Designing a minibinder against a Pontibacter DUF4625 domain-containing protein

The target is a DUF4625 domain-containing protein from Pontibacter: MKLKTLLASMVAVVTFTACEDIFEGGSLQPDGSTPSLTINNPGKNQAITAAGGLRVNITAVDKDNVENLNFTLRGETAEKAVLNFSMQPGKRVVEFDTTVNVSGIAPGTYKLVVAATDKRTNLSTKEVTVNVK

The starting binder: DAARRLARALRRLGRTQARRFARAPVGEPVTFDDDDDDAGGNYRMTMTLLSATPDEASFRFDVRDADGDVTRFYMTLSRELLQ

Predicted starting complex, target first:
């Protein structure tokens, strides 16, 4: 099994000090409470090679903390994702930046779908198309 | 940057470490230490196989950084990426 070789090239680092929110406990309304989610990389329709890897750079911000951050990579016509990643940062500001080793992936069109939830179960999703050569 | 040092440590997993993981029971954590002498290595990664089927395998990772903070994340990899 070659799993350890694949994983040795993948590192996820999630760190930013959350700013203390002095408005804690003041608002129970969901207005504007969904996570702010940005896919900084890959870009729309970005071309990559499997050997070059896929850089995933994501920023998520939520005043009620980002409880879960997930992304999947799926071929455009595939029923199953080739990669599913998740973590539970528990922080207000999350900046994720890593290059995922995708050696073994077939050439084709893929969709990267990113999802973030806060602890009130509000959900934000973003997606971007990636072309693997 | 701590992320870069950890990535280098993960890339240096040797055959012995791989054999330890391949022999570990499902759910038994296997710990890998950062052996990068230049970094003064306090990084430690624990990898646990949670499940495996012919089509995919699911893993839990616990990464302890130099400050002792542990970050946990999960991956499911398809057969294409496991080969």
């Amino acid at each position: 099994m070659k799993l350890k070789t694949l994983l040795a090239s993948m590192v996820a680092v999630v760190t930013f000090t959350a700013c203390e929110d002095i408005f804690e406990g003041g608002s129970l309304q969901p207005d504007g409470s969904t996570p702010s989610l940005t896919i900084n990389n890959p870009g729309k329709n970005q071309a990559i090679t499997a050997a070059g890897g896929l850089r995933v750079n994501i920023t998520a911000v939520d005043k009620d903390n980002v409880e879960n951050l997930n992304f999947t990579l799926r071929g455009e016509t595939a029923e199953k994702a080739v990669l599913n990643f998740s973590m539970q940062p528990g922080k207000r500001v999350v900046e994720f930046d890593t290059t995922v080793n995708v050696s073994g992936i077939a050439p084709g069109t893929y969709k990267l779908v990113v999802a973030a939830t806060d602890k009130r179960t509000n959900l934000s999703t973003k997606e971007v198309t990636v072309n693997v050569k | 940057d701590a992320a870069r040092r950890l990535a280098r440590a993960l890339r240096r997993l040797g055959r012995t470490q791989a054999r330890r993981f391949a022999r570990a029971p499902v759910g038994e954590p296997v710990t890998f230490d950062d052996d990068d002498d230049d970094a003064g290595g306090n990084y430690r990664m624990t990898m646990t196989l949670l499940s495996a089927t012919p089509d995919e395998a699911s893993f839990r990772f616990d990464v302890r950084d130099a400050d002792g903070d542990v970050t946990r994340f999960y991956m499911t990899l398809s057969r294409e990426l496991l080969q």

Nothing here is measured in a laboratory; every structure and outcome is a computed prediction.

Step 1. Problem: Binder Met75, on strand 4, rests against target Met10 and Phe85. Is the M75L variant predicted to hold the target more tightly? Solution: Seemingly yes, and it becomes the current lead. The pose shifts, Leu75 keeps target Phe85, and binder Leu75, Leu77 and Leu81 all gain contact with target Leu83. The shorter, branched leucine probably fits this hydrophobic patch better than flexible methionine.

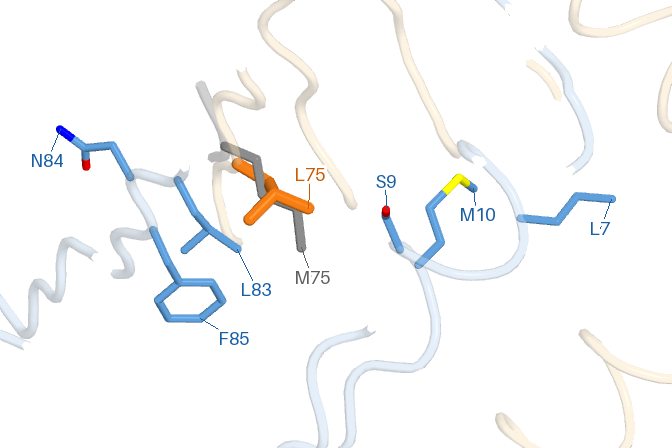
M75L near target Met10, Leu83 and Phe85, with the old side chain gray, the new one orange and target residues blue. These views use one predicted model apiece and draw its polar contacts as dashes; the text counts only contacts that most of the models share.

Step 2. Problem: Binder Leu10 (helix 1) touches target Met10 and Val11, while binder Asp35 (strand 1) has no lasting contact. How does L10Y+D35Y compare with the current lead in predicted affinity? Solution: It outperforms the lead and is kept. In a shifted pose, Tyr10 meets target Leu3, and binder Met45 and Phe61 reach target Leu7. Tyr35 finds no steady partner, but neither substitution can be credited alone.

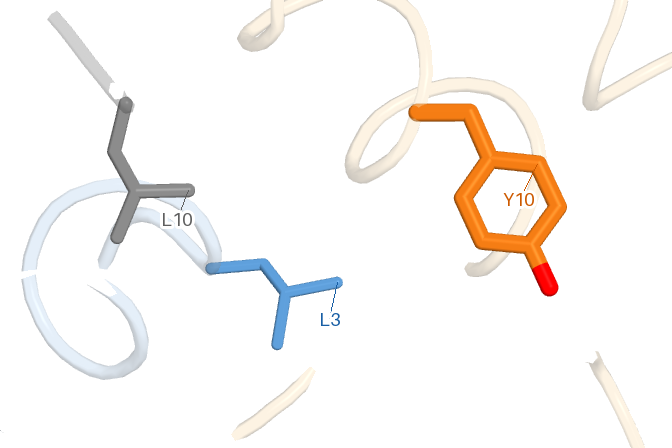
L10Y near target Leu3, with the old binder laid onto the new pose.

Step 3. Problem: Binder Met47 (strand 2) grazes target Leu3 and Leu7, binder Leu75 touches target Leu6, Leu83 and Phe85, and binder Leu81, in a loop, nestles among target Val82, Leu83, Val102 and Ile105. What is the predicted impact of M47S+L75M+L81A on binding? Solution: Strongly negative, most likely. The variant cannot be placed reliably. Trimming two hydrophobic side chains while undoing step 1 plausibly removes too much packing.

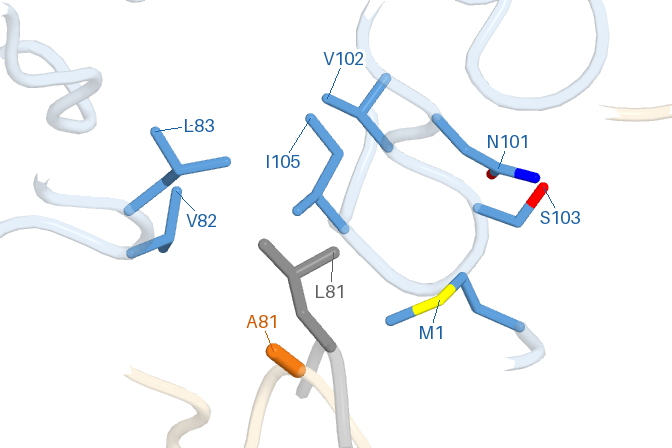
L81A on the earlier design's pose, near target Val82, Leu83, Val102 and Ile105.

Step 4. Problem: Binder Asp65 (strand 3) brushes target Thr15, binder Thr71 (strand 4) touches target Val14, and binder Leu81 occupies its hydrophobic cluster. Does D65Q+T71I+L81R tighten the modelled grip? Solution: Seemingly not; it loosens sharply, and no trustworthy pose emerges. Putting charged arginine among nonpolar side chains is a likely cause, although the other substitutions may contribute.

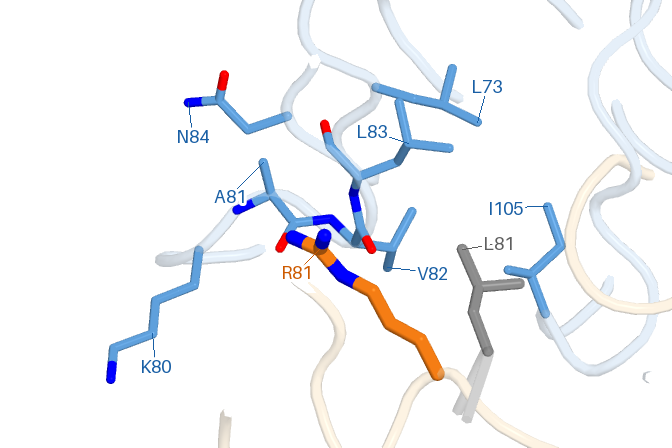
L81R on the earlier design's pose, near target Val82, Leu83 and Ile105.

Step 5. Problem: Binder Phe61 (strand 3) lies against target Leu7, and binder Phe73 (strand 4) against target Met10, Phe85 and Met87. How does F61M+F73M compare in predicted affinity? Solution: It falls short of the current lead. As the pose shifts, Met61 only skims target Leu7 and Met73 loses target Met10. The flat, rigid rings may offer packing that methionine cannot reproduce.

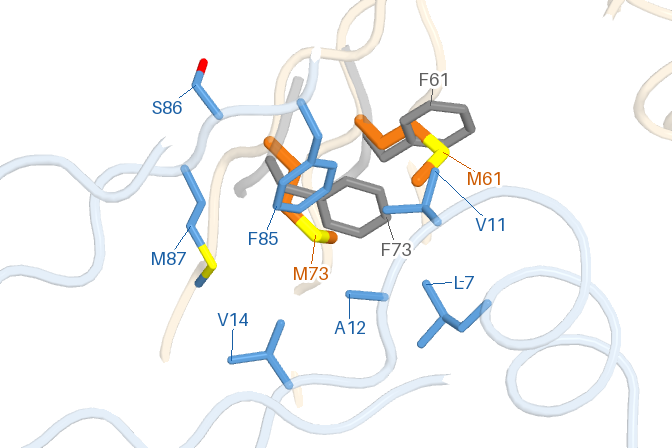
F61M+F73M near target Leu7, Phe85 and Met87.

Step 6. Problem: Binder Leu6, in helix 1, has no consistent target contact. How would you describe the impact of L6A on predicted binding? Solution: Positive, most likely, and it is carried forward. The pose shifts so that Ala6 meets target Met87 and binder Tyr10 meets target Phe85. Binder Ala7 contacts target Phe96 and makes a backbone hydrogen bond to target Thr98, while contacts with target Leu7 and Val11 disappear. A smaller side chain apparently lets the helix settle against the target's strands.

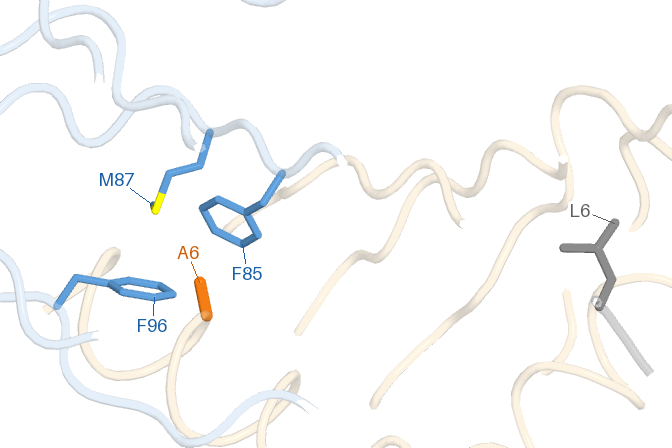
L6A near target Phe85, Met87 and Phe96, with the old binder laid onto the new pose.

Step 7. Problem: Binder Tyr10 contacts target Phe85 and Val100, binder Thr31 (strand 1) has no steady partner, and binder Glu80, in a loop, grazes target Ser103, Gly104 and Ile105. Is Y10L+T31S+E80P expected to hold on more tightly? Solution: Seemingly not; its grip loosens. Leu10 retains only target Phe85, Pro80 presses on target Gly104, and binder Ser78 loses a hydrogen bond to the backbone of target Val82. This step alone cannot apportion the blame.

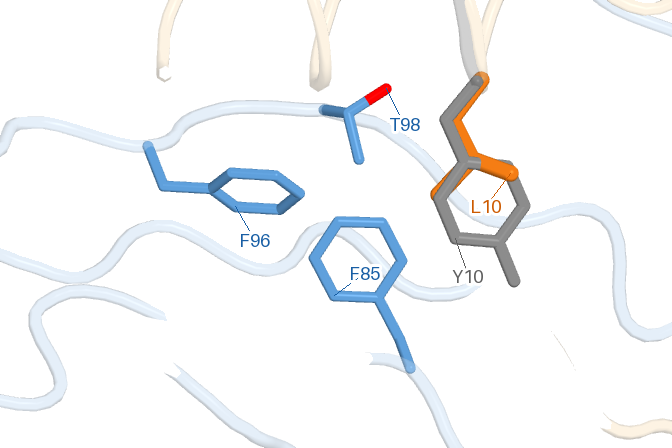
Y10L near target Phe85, Phe96 and Thr98, with the old binder laid onto the new pose.

Step 8. Problem: Binder Glu80 lightly touches the target loop from Ser103 to Ile105. How does E80P alone compare in predicted affinity? Solution: It falls short of the current lead. Pro80 again meets target Gly104, the same Ser78 hydrogen bond goes, and binder Leu81 loses target Ile105. Proline's constrained backbone probably distorts the binder loop, which could also account for step 7.

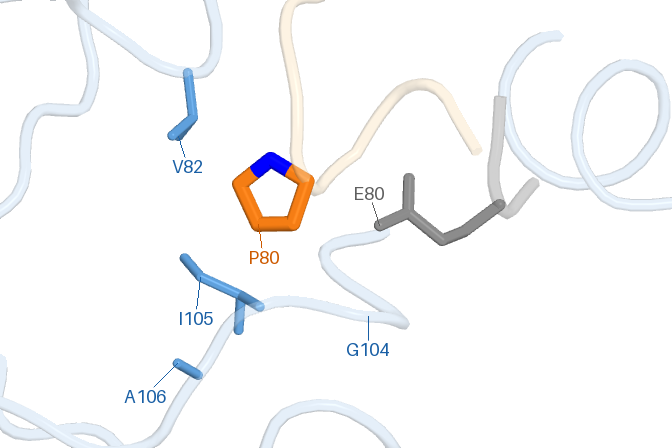
E80P near target Val82, Gly104 and Ile105, with the old binder laid onto the new pose.

Step 9. Problem: Binder Ala3 (helix 1) skims target Met87 and Val94 through Phe96, while binder Phe73 rests on target Phe85. What does A3W+F73Y do to computed binding? Solution: Most likely, it does considerable harm. Trp3 finds no stable contact, Tyr73 adds target Val14 and Met87, and binder Ala6 and Ala7 lose their footing. Bulky tryptophan may push the helix away, though its effect is not isolated.

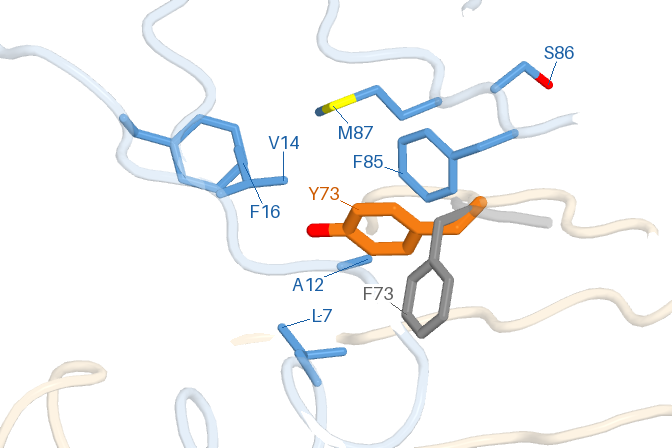
F73Y near target Val14, Phe85 and Met87, with the old binder laid onto the new pose.

Step 10. Problem: Binder Thr16 (helix 2) has no regular partner, and binder Glu80 brushes the target loop around Gly104. Is T16S+E80P predicted to grip more tightly? Solution: Seemingly not; its hold weakens greatly. The binder sits differently, with Pro80 on target Val82. Proline is already unfavorable here, but the contacts do not explain the larger loss, since Ser16 also lacks a partner.

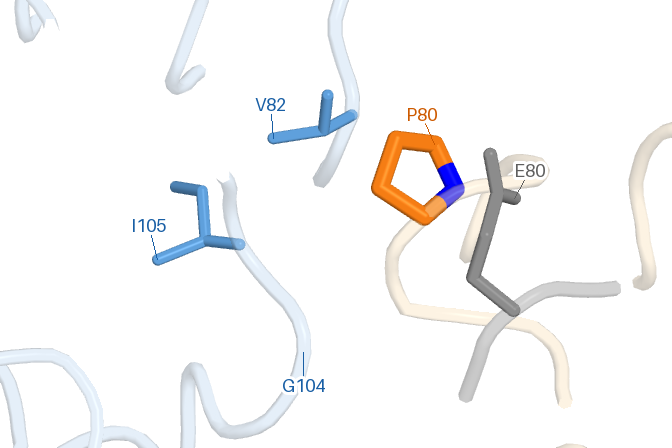
E80P beside target Val82, Gly104 and Ile105, with the old binder laid onto the new pose.

Step 11. Problem: Binder Tyr10 spans target Phe85 and Val100. Where does Y10A stand in predicted affinity? Solution: Below the current lead. Ala10 makes no lasting contact, and the binder adopts another pose. A methyl group is probably too short to reach this hydrophobic surface.

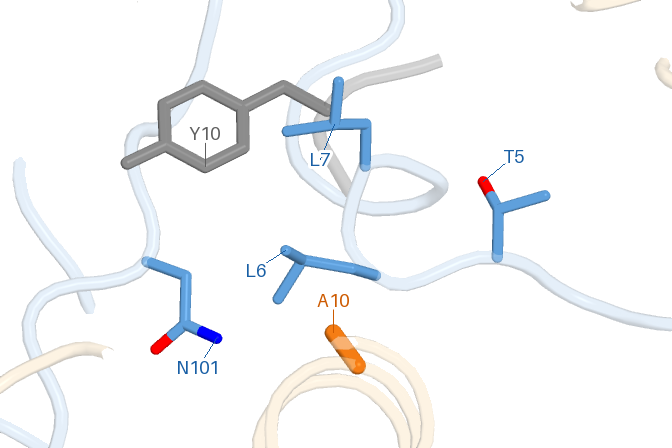
Y10A with target Thr5, Leu6, Leu7 and Asn101, the old binder laid onto the new pose.

Step 12. Problem: Binder Leu75 now rests on target Phe85. What is the expected impact of L75M on binding? Solution: Strongly negative, most likely. Met75 contacts target Met10 and Leu83 instead, and binder Ala6 and Ala7 lose their contacts with the target's strands. Together with step 1, this suggests that side-chain shape matters here beyond hydrophobicity alone.

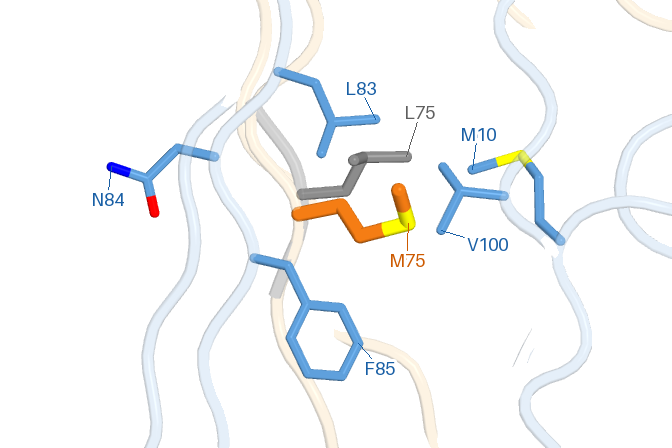
L75M near target Met10, Leu83 and Phe85, with the old binder laid onto the new pose.

Step 13. Problem: Binder Met45 and Ala52 (strand 2) lack steady contacts. Binder Ser78 (strand 4) touches target Val82 and hydrogen-bonds to its backbone through both main chain and side chain. Does M45L+A52S+S78A strengthen the predicted hold? Solution: Seemingly not; it loosens. In a different pose, Leu45 grazes target Val11, while Ala78 keeps the backbone pairing but loses the side-chain bond. The missing hydroxyl is a plausible cause, though not an isolated one.

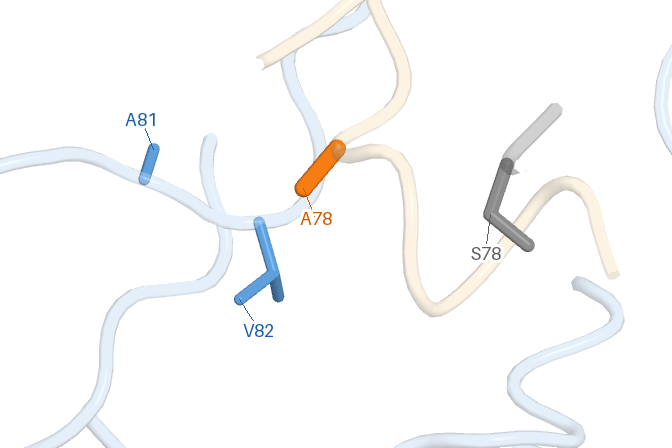
S78A near target Ala81 and Val82, with the old binder laid onto the new pose.

Step 14. Problem: Binder Leu75 contacts target Phe85, and binder Glu80 skims target Ser103 through Ile105. How does L75I+E80A compare in modelled affinity? Solution: It trails the current lead. Ile75 keeps target Phe85, Ala80 no longer reaches target Ile105, and binder Arg11 loses a backbone hydrogen bond to target Thr98. Either isoleucine's different branching or alanine's shorter reach could be responsible.

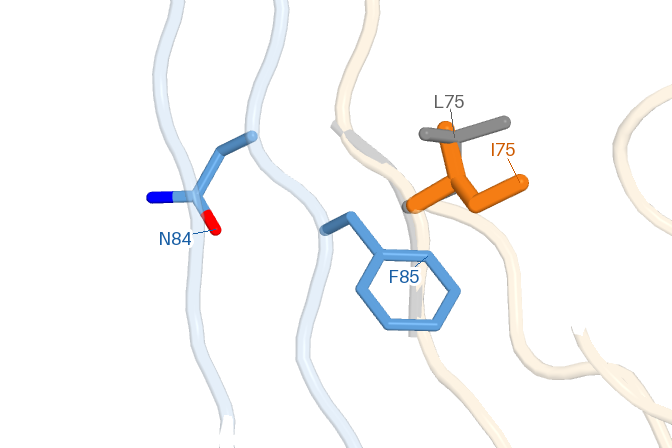
L75I near target Asn84 and Phe85, with the old binder laid onto the new pose.

Step 15. Problem: Binder Arg15 (helix 2) touches target Ser103 and hydrogen-bonds to its backbone, binder Leu75 meets target Phe85, and binder Thr76 (strand 4) pairs backbones with target Asn84. How does R15H+L75A+T76F affect predicted binding? Solution: Very badly, most likely, and no dependable pose remains. Losing leucine's packing and arginine's reach may both matter, but there are no new contacts to judge by.

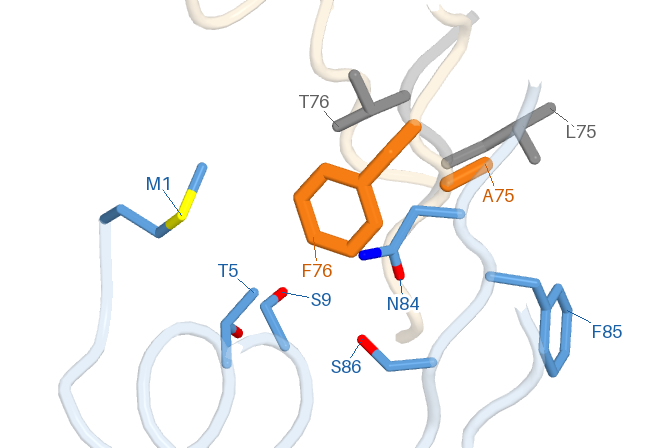
L75A+T76F on the earlier design's pose, near target Asn84, Phe85 and Ser86.

Step 16. Problem: Binder Ala6 touches target Met87, binder Leu13, in a loop, brushes target Asn101, and binder Leu75 sits on target Phe85. Is A6L+L13I+L75M expected to cling more tightly? Solution: Seemingly not; its grip slackens severely. The pose changes, Leu6 and Ile13 have no stable partners, and Met75 again turns to target Met10 and Leu83. Reversing two individually favorable substitutions probably explains the loss.

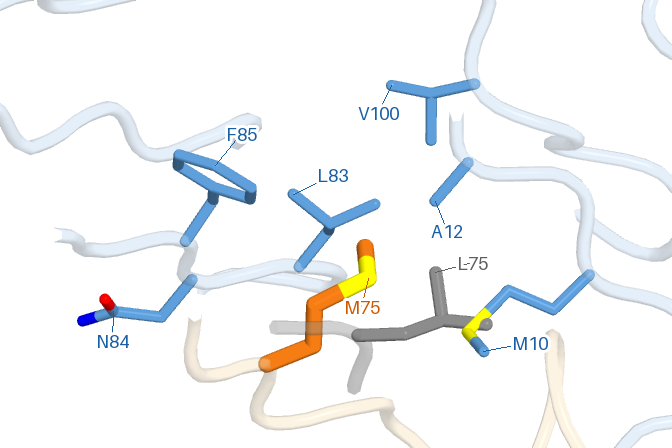
L75M beside target Met10, Leu83 and Phe85, with the old binder laid onto the new pose.

Step 17. Problem: Binder Ala7 engages target Phe96 and Thr98, and binder Gly14, in a loop, grazes target Asn101. How does A7L+G14A compare in predicted affinity? Solution: It falls far short of the current lead. The binder lies differently, and neither new residue keeps a target contact. There may be too little room for added bulk at one or both positions.

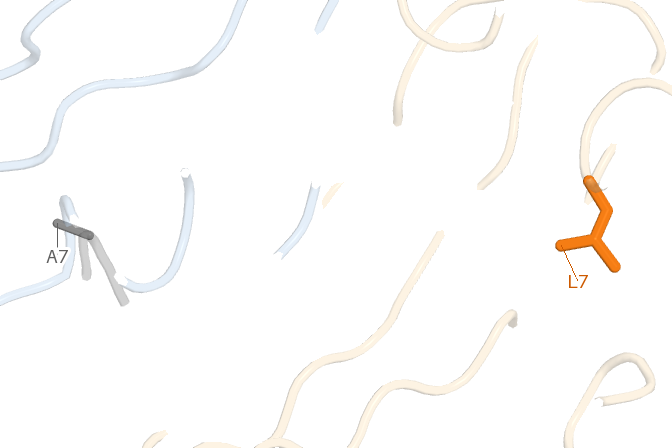
A7L with the old binder laid onto the new pose and no target residue close enough to draw.

Step 18. Problem: Binder Tyr10 touches target Phe85 and Val100, while binder Asp37 (loop) and Ala52 have no consistent contacts. What is the impact of Y10L+D37P+A52S on computed binding? Solution: Positive, most likely, and all three are kept. Leu10 holds both target partners, so the aromatic ring appears dispensable. Pro37 and Ser52 make no steady contact, and the interface does not reveal which substitution brings the gain.

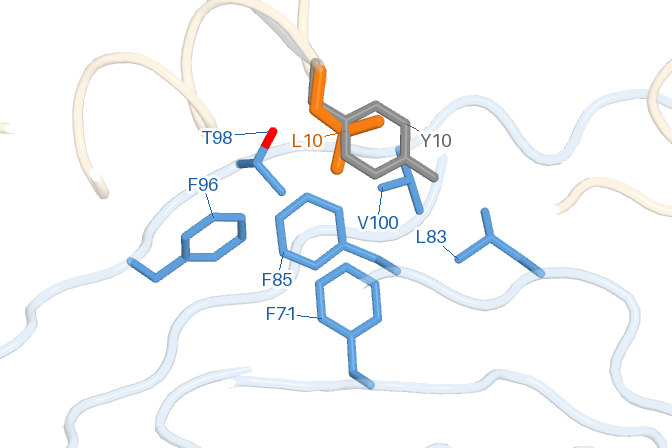
Y10L near target Phe85, Phe96 and Val100.

The best design overall carries L6A+D35Y+D37P+A52S+M75L, with position 10 back at leucine, and is predicted to bind far better than the start, through a confidently modelled interface.

Its sequence: DAARRAARALRRLGRTQARRFARAPVGEPVTFDDYDPDAGGNYRMTMTLLSSTPDEASFRFDVRDADGDVTRFYLTLSRELLQ

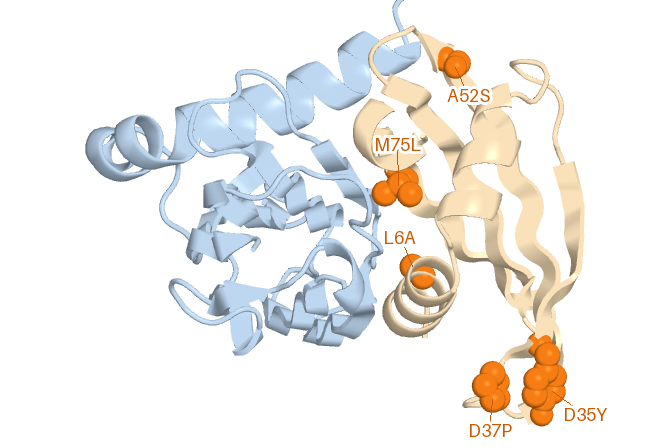
The final complex, with the target pale blue, the binder pale orange and side chains that differ from the start as orange spheres.

What, then, does this target want? The predictions favor a binder strand that pairs with the target's own, joining the backbones of binder Tyr74, Thr76 and Ser78 to target Ser86, Asn84 and Val82. Serine at 78 adds a hydrogen bond through its hydroxyl. Alongside, hydrophobic binder Phe73, Leu75 and Leu77 cover target Phe85 and Leu83, and binder Leu81 reaches target Val82, Leu83, Val102 and Ile105. Of these choices, leucine at 75 has the most direct support.

On helix 1, the predictions favor small residues at 6 and probably 7, facing target Met87 and Phe96, and a larger one at 10, leucine or tyrosine, against target Phe85 and Val100. At the rim, binder Asp1 and Asp55 form modelled salt bridges with target Lys91 and Lys80, though no step tests them.

In the binder, the predictions argue against methionine at 75, leucine at 6, alanine at 10 and proline at 80. With less certainty, because the substitutions come in groups, they also disfavor bulk at 3 or 7, alanine or arginine at 81, and replacing Phe73 or Ser78.